# Tuning a minibinder against a bacterial ferritin-like protein

The target is a bacterial ferritin-like domain-containing protein.

Target sequence: MTPIRSLQDLIHLDMDAIKAYEQAIKACEHEKVKTQLRSFQGDHQRHVQDLSEELRKLGEQPDVRTDLKGFFIEAFTAVASHGTKSALMAMRGNEQLTTARYKAALDLQDVPDTTKGIVRKNYADEQRHLEWIKMALDQEIWKQEQPAQPGQP

Starting minibinder: QKKFSRKELAEEAIKIVEKSGLSPKEIAEIKELIVKLEGDPKAAAKALKSLPESKADEYDAYIDMAMFFAEERLAAQ

Backbone model:
Amino acid sequence: MTPIRSLQDLIHLDMDAIKAYEQAIKACEHEKVKTQLRSFQGDHQRHVQDLSEELRKLGEQPDVRTDLKGFFIEAFTAVASHGTKSALMAMRGNEQLTTARYKAALDLQDVPDTTKGIVRKNYADEQRHLEWIKMALDQEIWKQEQPAQPGQP
Amino acid sequence: QKKFSRKELAEEAIKIVEKSGLSPKEIAEIKELIVKLEGDPKAAAKALKSLPESKADEYDAYIDMAMFFAEERLAAQ
């Protein structure tokens, strides 16, 4: 697989993650968790933007679309039915996959240093997402009372 | 409390992996690991660690998702 196709596969991976987060956010009732999931979704959107720009610098036209596989389709279905805990569990699986795929991409050869830098930056985002989700599940944060915040979200 | 046998979970997870869109080789390897996980979790963990690190990480993610969705699917029945 060429470096170009590897970068394109990461764009599809991030597009799939954006769609999974869309469903998780809709199903999530806990406002603090929902806010965090929106932030993580935004990072995946920036990943698509940054990778697309790198492809254009390499003379390629990025293919910005989803490539939804059975696992992501199942995640959409499960999340829509089951609330905050299930949303977090589905996104844990999603971020485990994105972390693994970005980790593999750190070994890409014959790409510019700027491209390697973006892959490393995106990998760090995936690790941060996964670590937060694991902590949220471990502490069962959805069982905690949401603090009342007068006049503030 | 939802209680599903390890066999029920493994069987459902295998169905999910078969529909995953992964390559036939990847599907076969992951199914074998799920079967090991059902019968001998230490052997499954050891088999994962014998793989190159990036492949082991990907397979671990796929197995975790398959087992999670298997449990969710069974609970919804």

Every structure and outcome below is computed rather than measured in an assay.

## Step 1: A61S + E72N

The A61S + E72N variant is predicted to bind far more weakly than the reference, the best design so far, which for now is the starting sequence. In the reference, binder Ala61 rests against target Gln96 and Leu97, while binder Glu72 hydrogen-bonds to target His82. The variant has no reliable docked structure. A polar serine may sit poorly against the leucine, but this pair alone cannot show which mutation is responsible. Neither is kept.

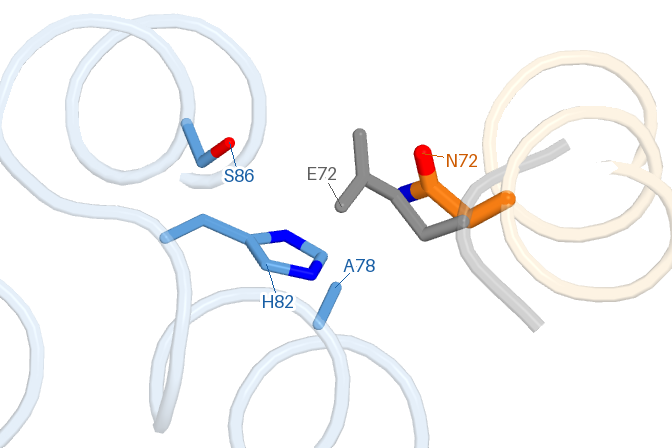
E72N near target Ala78, His82 and Ser86, with the old side chain in gray, the new one in orange and target residues in blue. Each close-up shows one of several predicted models, with close polar atoms joined by dashes; a bond that most other predictions lack is treated as absent in the text.

## Step 2: V17Y + E58M

Carrying V17Y + E58M, the binder is predicted to bind less readily. Binder Val17 only grazes target Phe71, whereas binder Glu58 lies against target Ala100 and Arg101 and forms a salt bridge with the arginine. Methionine has no charge to sustain that bridge, and tyrosine adds bulk to the binder's first helix. Either could matter, but the variant cannot be placed with confidence, and both are dropped.

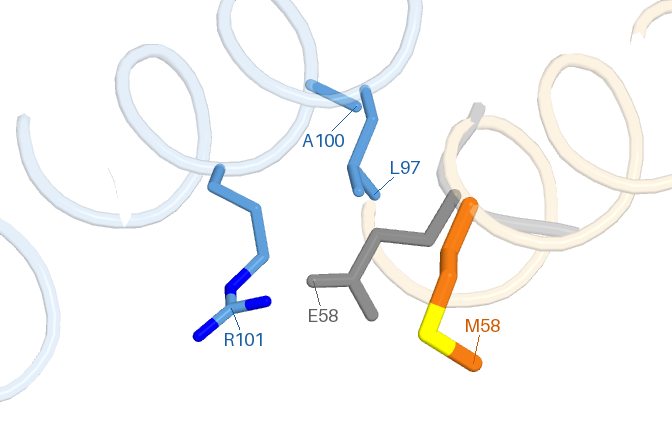
E58M, laid onto the earlier design's pose, near target Leu97, Ala100 and Arg101.

## Step 3: E72N

With E72N alone, the modelled binder grips the target about the same. Like the glutamate it replaces, binder Asn72 hydrogen-bonds to target His82, and it also nestles against that histidine and target Ala78. A negative charge therefore seems unnecessary here, which points to A61S, alone or in combination, as the likely problem in step 1. The reference is unchanged.

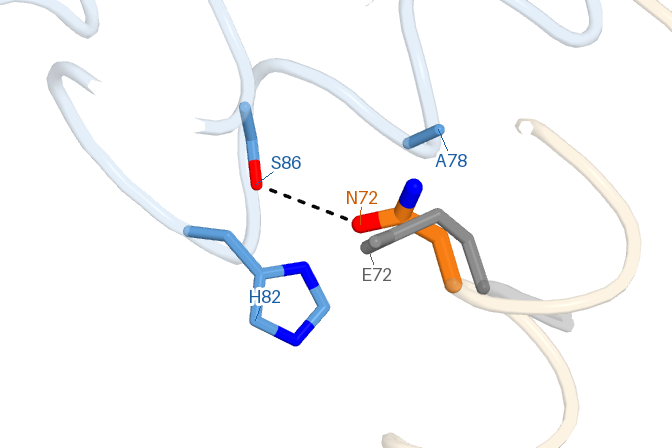
E72N beside target Ala78, His82 and Ser86.

## Step 4: L22A + E72A

The thing to know about L22A + E72A is that it weakens the predicted interaction. Binder Ala72 touches target Val79 but gives up the hydrogen bond to target His82. Shortening Leu22, in a binder loop, removes a glancing contact with target Phe71, and binder Ser20 and Tyr62 lose that ring too. The cost could come from either site, and neither mutation stays.

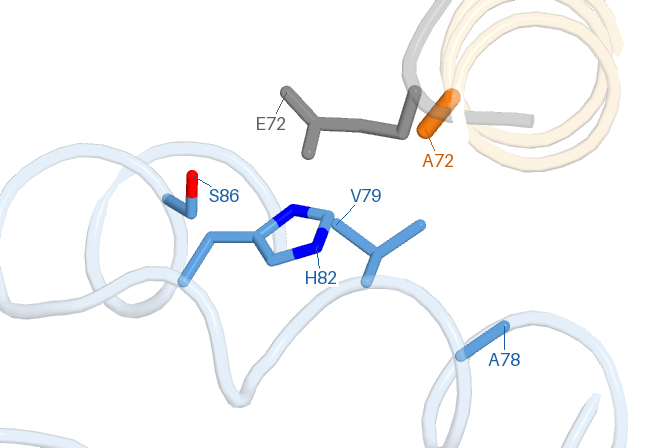
E72A among target Ala78, Val79, His82 and Ser86.

## Step 5: E53D + D57F

There is reason to expect that E53D + D57F makes binding weaker. Glu53 and Asp57, on the binder's fourth helix, both form salt bridges with target Lys103. One mutation shortens an acid and the other replaces an acid with an uncharged ring, so the lysine plausibly loses its partners. With no trustworthy model of the complex, that remains an inference. The pair is discarded.

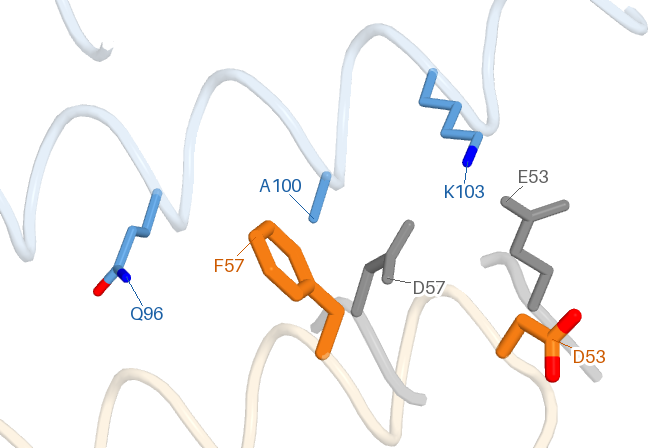
D57F and E53D near target Gln96, Ala100 and Lys103.

## Step 6: E53D + M65F

The E53D + M65F variant is expected to bind more weakly than the reference. Binder Asp53 keeps its charge but loses the salt bridge to target Lys103, apparently for lack of reach. Binder Met65 lies against target Phe71, Gly93 and Leu97, and the more rigid phenylalanine trades Leu97 for Asn94. Extra packing between binder Glu72 and target His82 does not appear to compensate, so the reference stands.

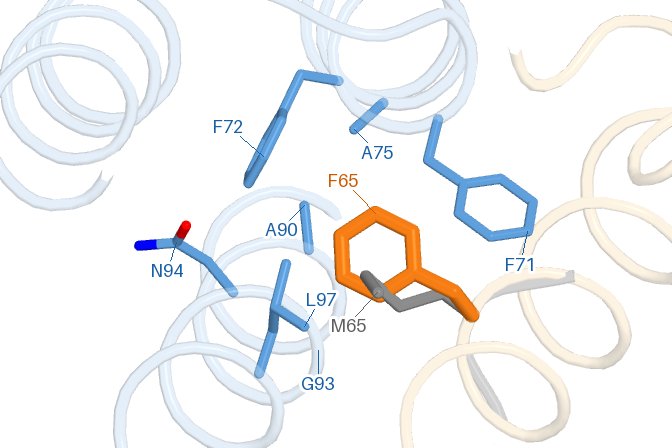
M65F among target Phe71, Gly93, Asn94 and Leu97.

## Step 7: D57E + E72L

Given D57E + E72L, the binder is predicted to bind more readily. Binder Glu57 preserves the salt bridge to target Lys103 with a longer side chain, while binder Leu72 replaces the hydrogen bond to target His82 with packing against it. The longer acid may meet the lysine more comfortably, or a nonpolar side chain may suit the histidine's surroundings. The credit cannot be divided, and both mutations enter the new reference.

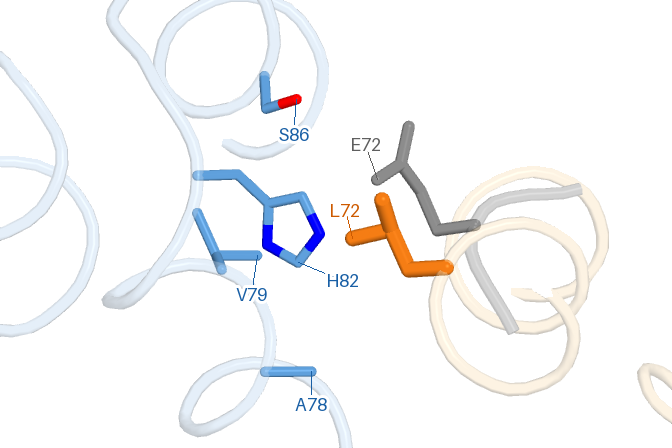
E72L beside target Ala78, Val79, His82 and Ser86.

## Step 8: Y62R

With Y62R, this binder is expected to grip about as well as the new reference. Binder Tyr62 contacts target Phe71 and Leu97 and hydrogen-bonds to target Arg101. Arginine retains only the Leu97 packing and brings a positive charge close to Arg101. That looks unfavorable, so the contacts do not readily explain the tie. Tyrosine stays.

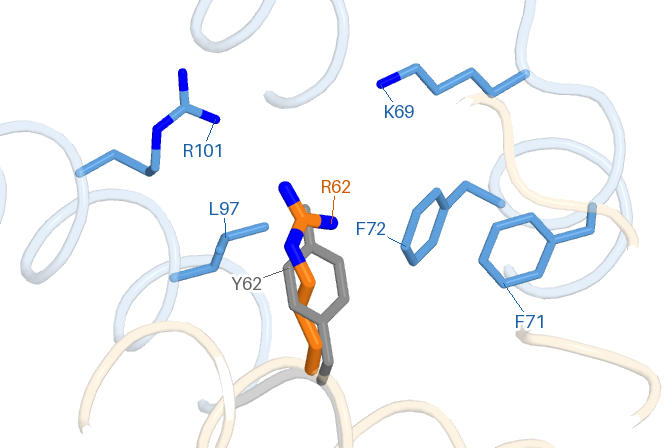
Y62R near target Phe71, Leu97 and Arg101.

## Step 9: A66M + F68M

What matters about A66M + F68M is that it greatly weakens the computed interaction. Binder Ala66 sits against target Phe71, but the larger methionine meets target Phe72 instead, and binder Ile16 loses Phe71 as well. Binder Phe68 covers target Ser86, Met89 and Ala90, whereas Met68 misses the serine. Crowding at one site and the loss of a broad ring at the other are both plausible causes. Neither mutation is kept.

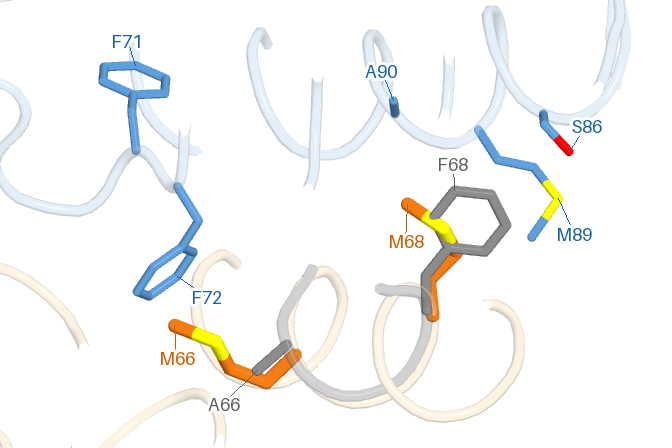
F68M and A66M with target Phe71, Phe72, Ser86, Met89 and Ala90.

## Step 10: I16W

There is reason to expect that I16W makes binding much weaker. Ile16, on the binder's first helix, makes a hydrophobic contact with target Phe71. Tryptophan ends up against the charged target Glu74 instead. As the only mutation, it accounts for the loss, probably because its large ring does not fit where isoleucine does. The reference keeps Ile16.

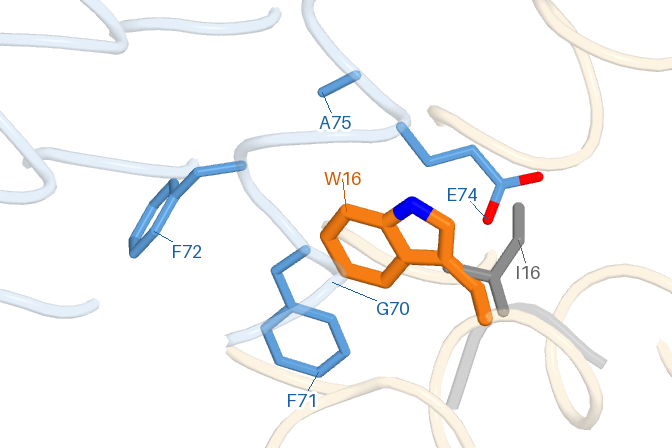
I16W near target Phe71, Phe72 and Glu74.

## Step 11: G21K + M65I

The G21K + M65I variant is predicted to show weaker binding than the reference. Binder Gly21 only brushes target Lys69, while lysine lies along target Leu68 and Lys69 and hydrogen-bonds to the Leu68 backbone. At binder position 65, however, isoleucine holds target Phe72 and Gly93 but loses methionine's contacts with Phe71 and Leu97. The shorter, branched side chain may cost more than the loop gains. Both are set aside.

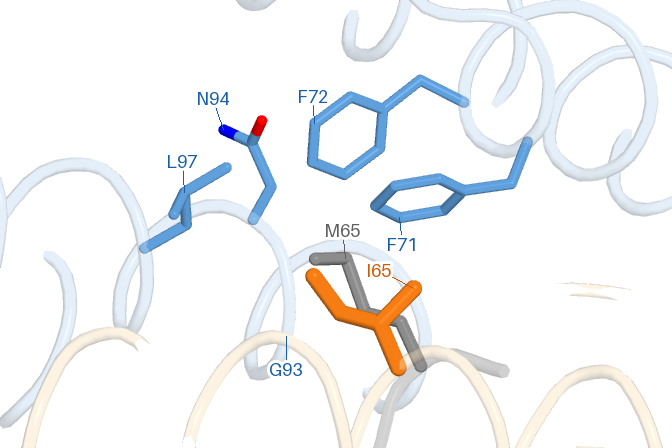
M65I among target Phe71, Phe72, Gly93 and Leu97.

## Step 12: E58V + L72P

Bearing E58V + L72P, the binder is predicted to bind far less readily. Binder Val58 still touches target Leu97 but loses the salt bridge to target Arg101. Binder Pro72 leaves target His82 and only skims Val79. Elsewhere, binder Met65 parts from target Leu97, and binder Phe68 from target Ala90. Proline cannot donate a backbone hydrogen bond, so a distorted fourth helix might explain these wider losses. The reference stands.

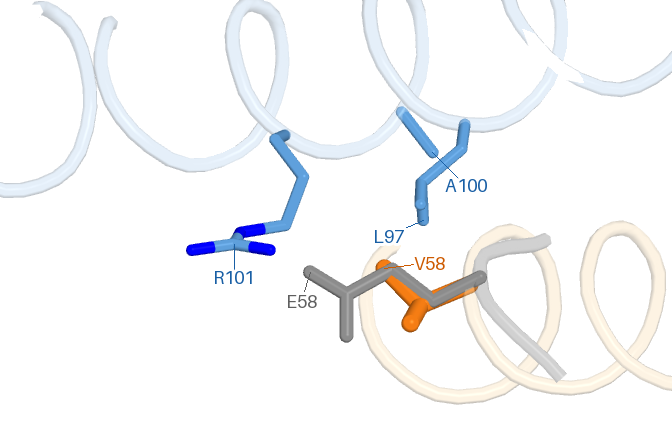
E58V beside target Leu97, Ala100 and Arg101.

## Step 13: K19E + Y62W

With K19E + Y62W, the modelled binder grips the target less well. Binder Trp62 keeps target Leu97, exchanges target Phe71 for Phe72 and loses the hydrogen bond to target Arg101. Arginine gives up that bond without a clear penalty in step 8, so tryptophan's bulk is a likelier cause. The charge reversal at binder position 19 could also contribute, although its faint contact merely shifts from target Gly70 to Phe71. Both are dropped.

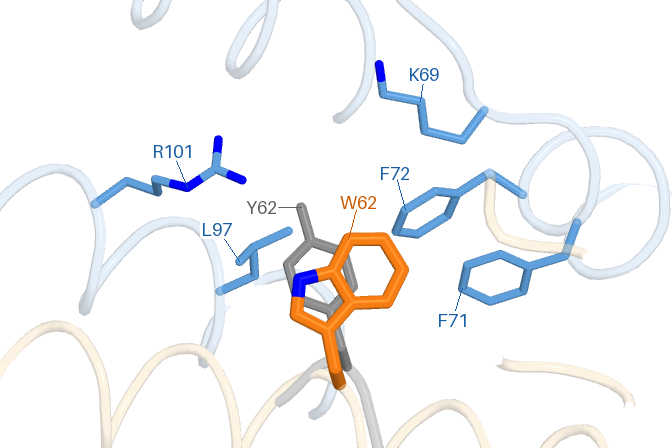
Y62W near target Phe71, Phe72, Leu97 and Arg101.

## Step 14: E58V

The thing to know about E58V alone is that it weakens the predicted interaction. Binder Glu58 touches target Leu97 and pairs its charge with target Arg101. Valine still meets the arginine, but without the salt bridge or the leucine contact, suggesting that a long acid suits this site. The loss is smaller than in step 12, implying that proline adds its own harm there. Glu58 stays.

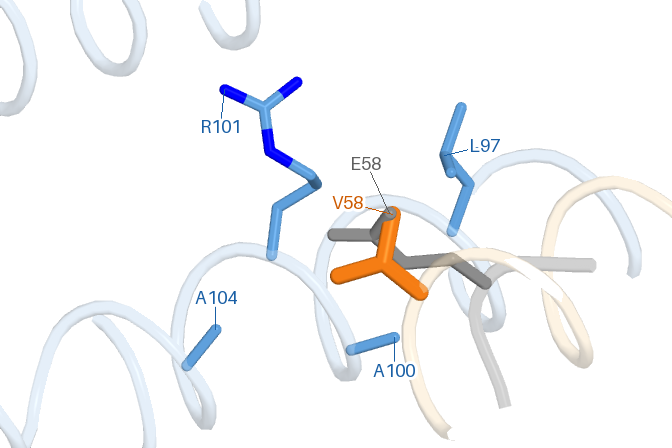
E58V with target Leu97, Ala100, Arg101 and Ala104.

## Step 15: V35I + Y62R

There is reason to expect that V35I + Y62R leaves binding about where it is. Position 35, on the binder's second helix, makes no lasting target contact with either side chain. Binder Arg62 again rests on target Leu97 near the like-charged Arg101, this time also hydrogen-bonding to the backbone of target Lys69. Binder Met65 shifts from target Leu97 to Asn94, so that exchange need not be costly in itself. Neither mutation is adopted.

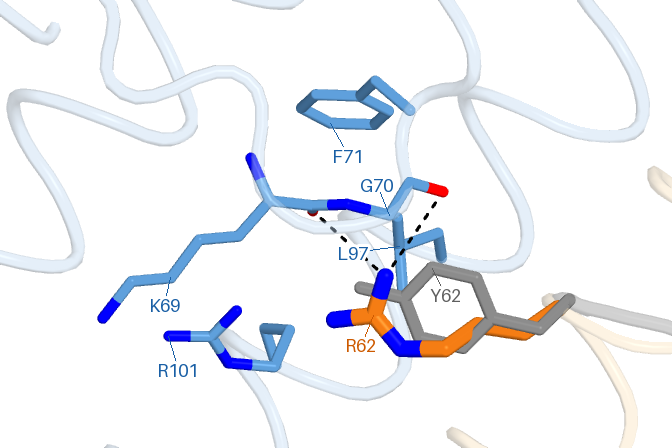
Y62R near target Lys69, Phe71, Leu97 and Arg101.

## Step 16: I16M + F69M

The I16M + F69M variant is expected to bind far more weakly. Binder Phe69 spans a hydrophobic patch of target Ala75, Phe76, Val79 and Ala90, which methionine abandons for target Phe72. Binder Met16 has no stable contact, and binder Ser20 and Tyr62 also lose target Phe71. Flexible methionines may fail to hold the packing that the original shapes support, though their separate effects are unknown. Both are discarded.

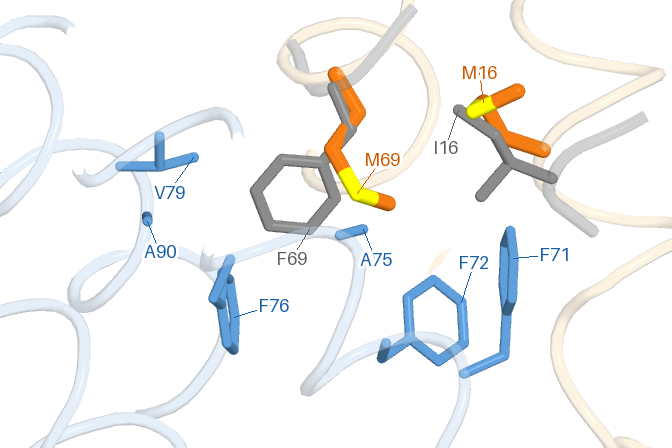
F69M and I16M among target Phe71, Phe72, Ala75, Phe76, Val79 and Ala90.

## Step 17: G21Q

Carrying G21Q, the binder is predicted to bind more readily. Glycine has no side chain and scarcely reaches target Lys69, whereas binder Gln21 extends from its loop to lie against target Leu68 and Lys69. This added surface is the likely benefit. Lysine reaches the same residues in step 11, which strengthens the suspicion that M65I causes the loss there. G21Q joins the reference.

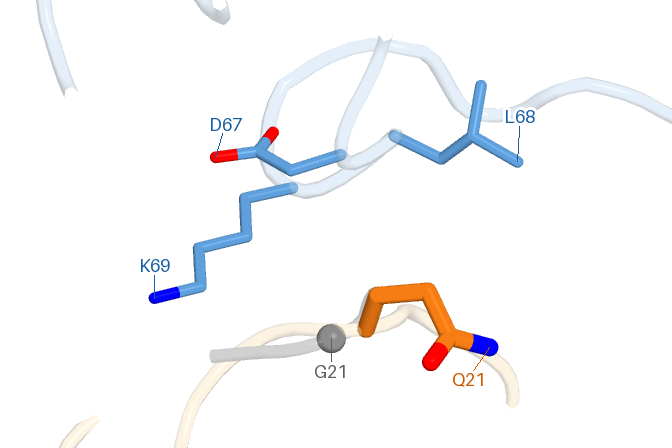
G21Q beside target Asp67, Leu68 and Lys69.

## Step 18: E53P + E58D

With E53P + E58D, this binder is expected to grip the target far worse. Binder Glu53 and Glu58 form salt bridges with target Lys103 and Arg101, respectively. Proline removes the first charge and constrains the backbone, while aspartate shortens the reach of the second. Both bridges may suffer, but the variant's placement is too uncertain to tell. The glutamates stay.

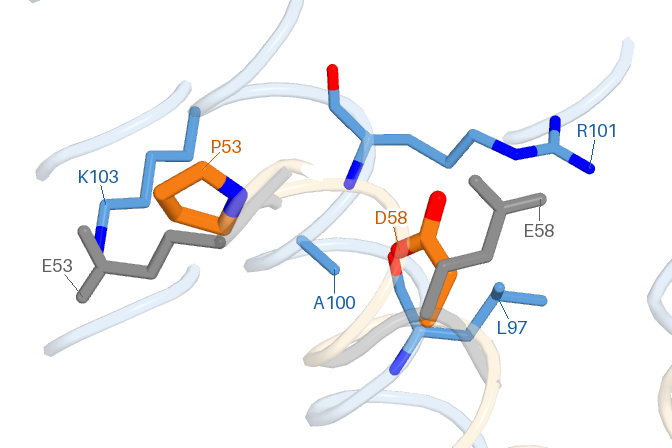
E58D and E53P, laid onto the earlier design's pose, near target Leu97, Arg101 and Lys103.

## Step 19: E53M + F69L

The main point about E53M + F69L is that it sharply weakens the computed interaction. Binder Met53 only grazes target Lys103, with no salt bridge. Binder Leu69 keeps target Ala75 and Phe76 and gains Phe72, but no longer reaches Val79 or Ala90. Binder Met65 also loses target Leu97. The missing charge and the smaller hydrophobic side chain may both contribute, and neither mutation is kept.

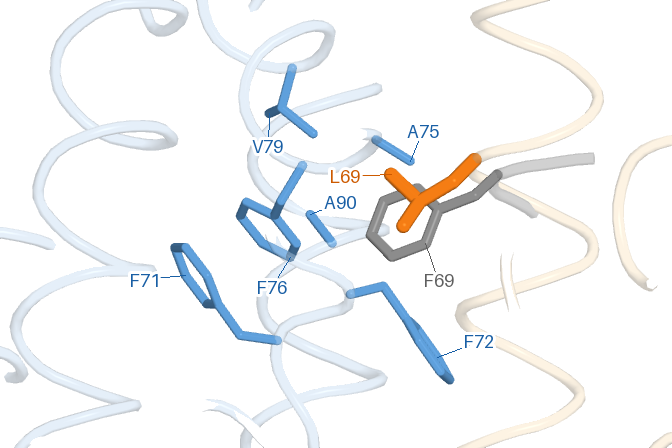
F69L among target Phe72, Ala75, Phe76, Val79 and Ala90.

## The resulting design

The best design is the one from step 17, combining G21Q + D57E + E72L. It is predicted to bind far better than the starting sequence, and its interface is modelled with confidence.

Final sequence: QKKFSRKELAEEAIKIVEKSQLSPKEIAEIKELIVKLEGDPKAAAKALKSLPESKAEEYDAYIDMAMFFAELRLAAQ

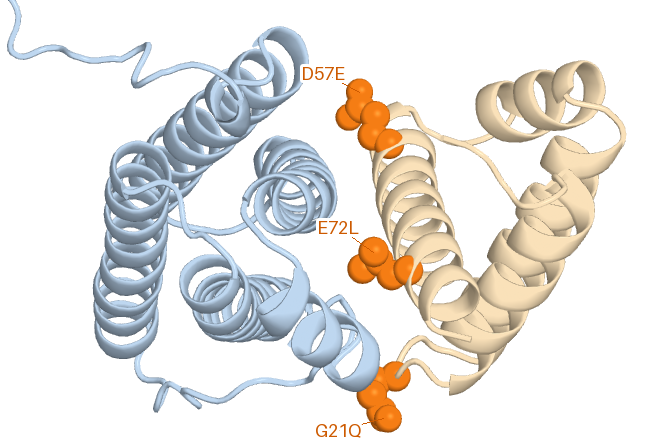
The whole final complex, with the target in pale blue, the binder in pale orange and the side chains that differ from the start as orange spheres.

## What this target wants from a binder

The predictions favor an interface carried by the binder's fourth helix, with long acidic side chains at one end. Binder Glu53 and Glu57 pair with target Lys103, and binder Glu58 with target Arg101. The evidence is clearest for Glu58, where a lone swap to valine weakens predicted binding. Further along, binder Asp64 pairs with target Arg92, though no mutation tests it.

Beyond the glutamates, the models favor closely fitted hydrophobic residues on the binder: a small Ala61 against target Gln96 and Leu97, a flexible Met65 over target Gly93, and aromatic Phe68 and Phe69 across the patch around target Phe76, Val79, Met89 and Ala90. Binder Leu72 adds packing against target Val79 and His82. These preferences come from paired mutations, so each is tentative. Binder position 62 accepts tyrosine or arginine, both touching target Leu97.

Away from that helix, the predictions favor keeping binder Ile16 and placing a glutamine at position 21 to reach the target's Leu68 and Lys69. They argue against tryptophan at binder position 16, proline at 72, shortening or neutralizing the interface glutamates, and trading either interface phenylalanine for a smaller side chain.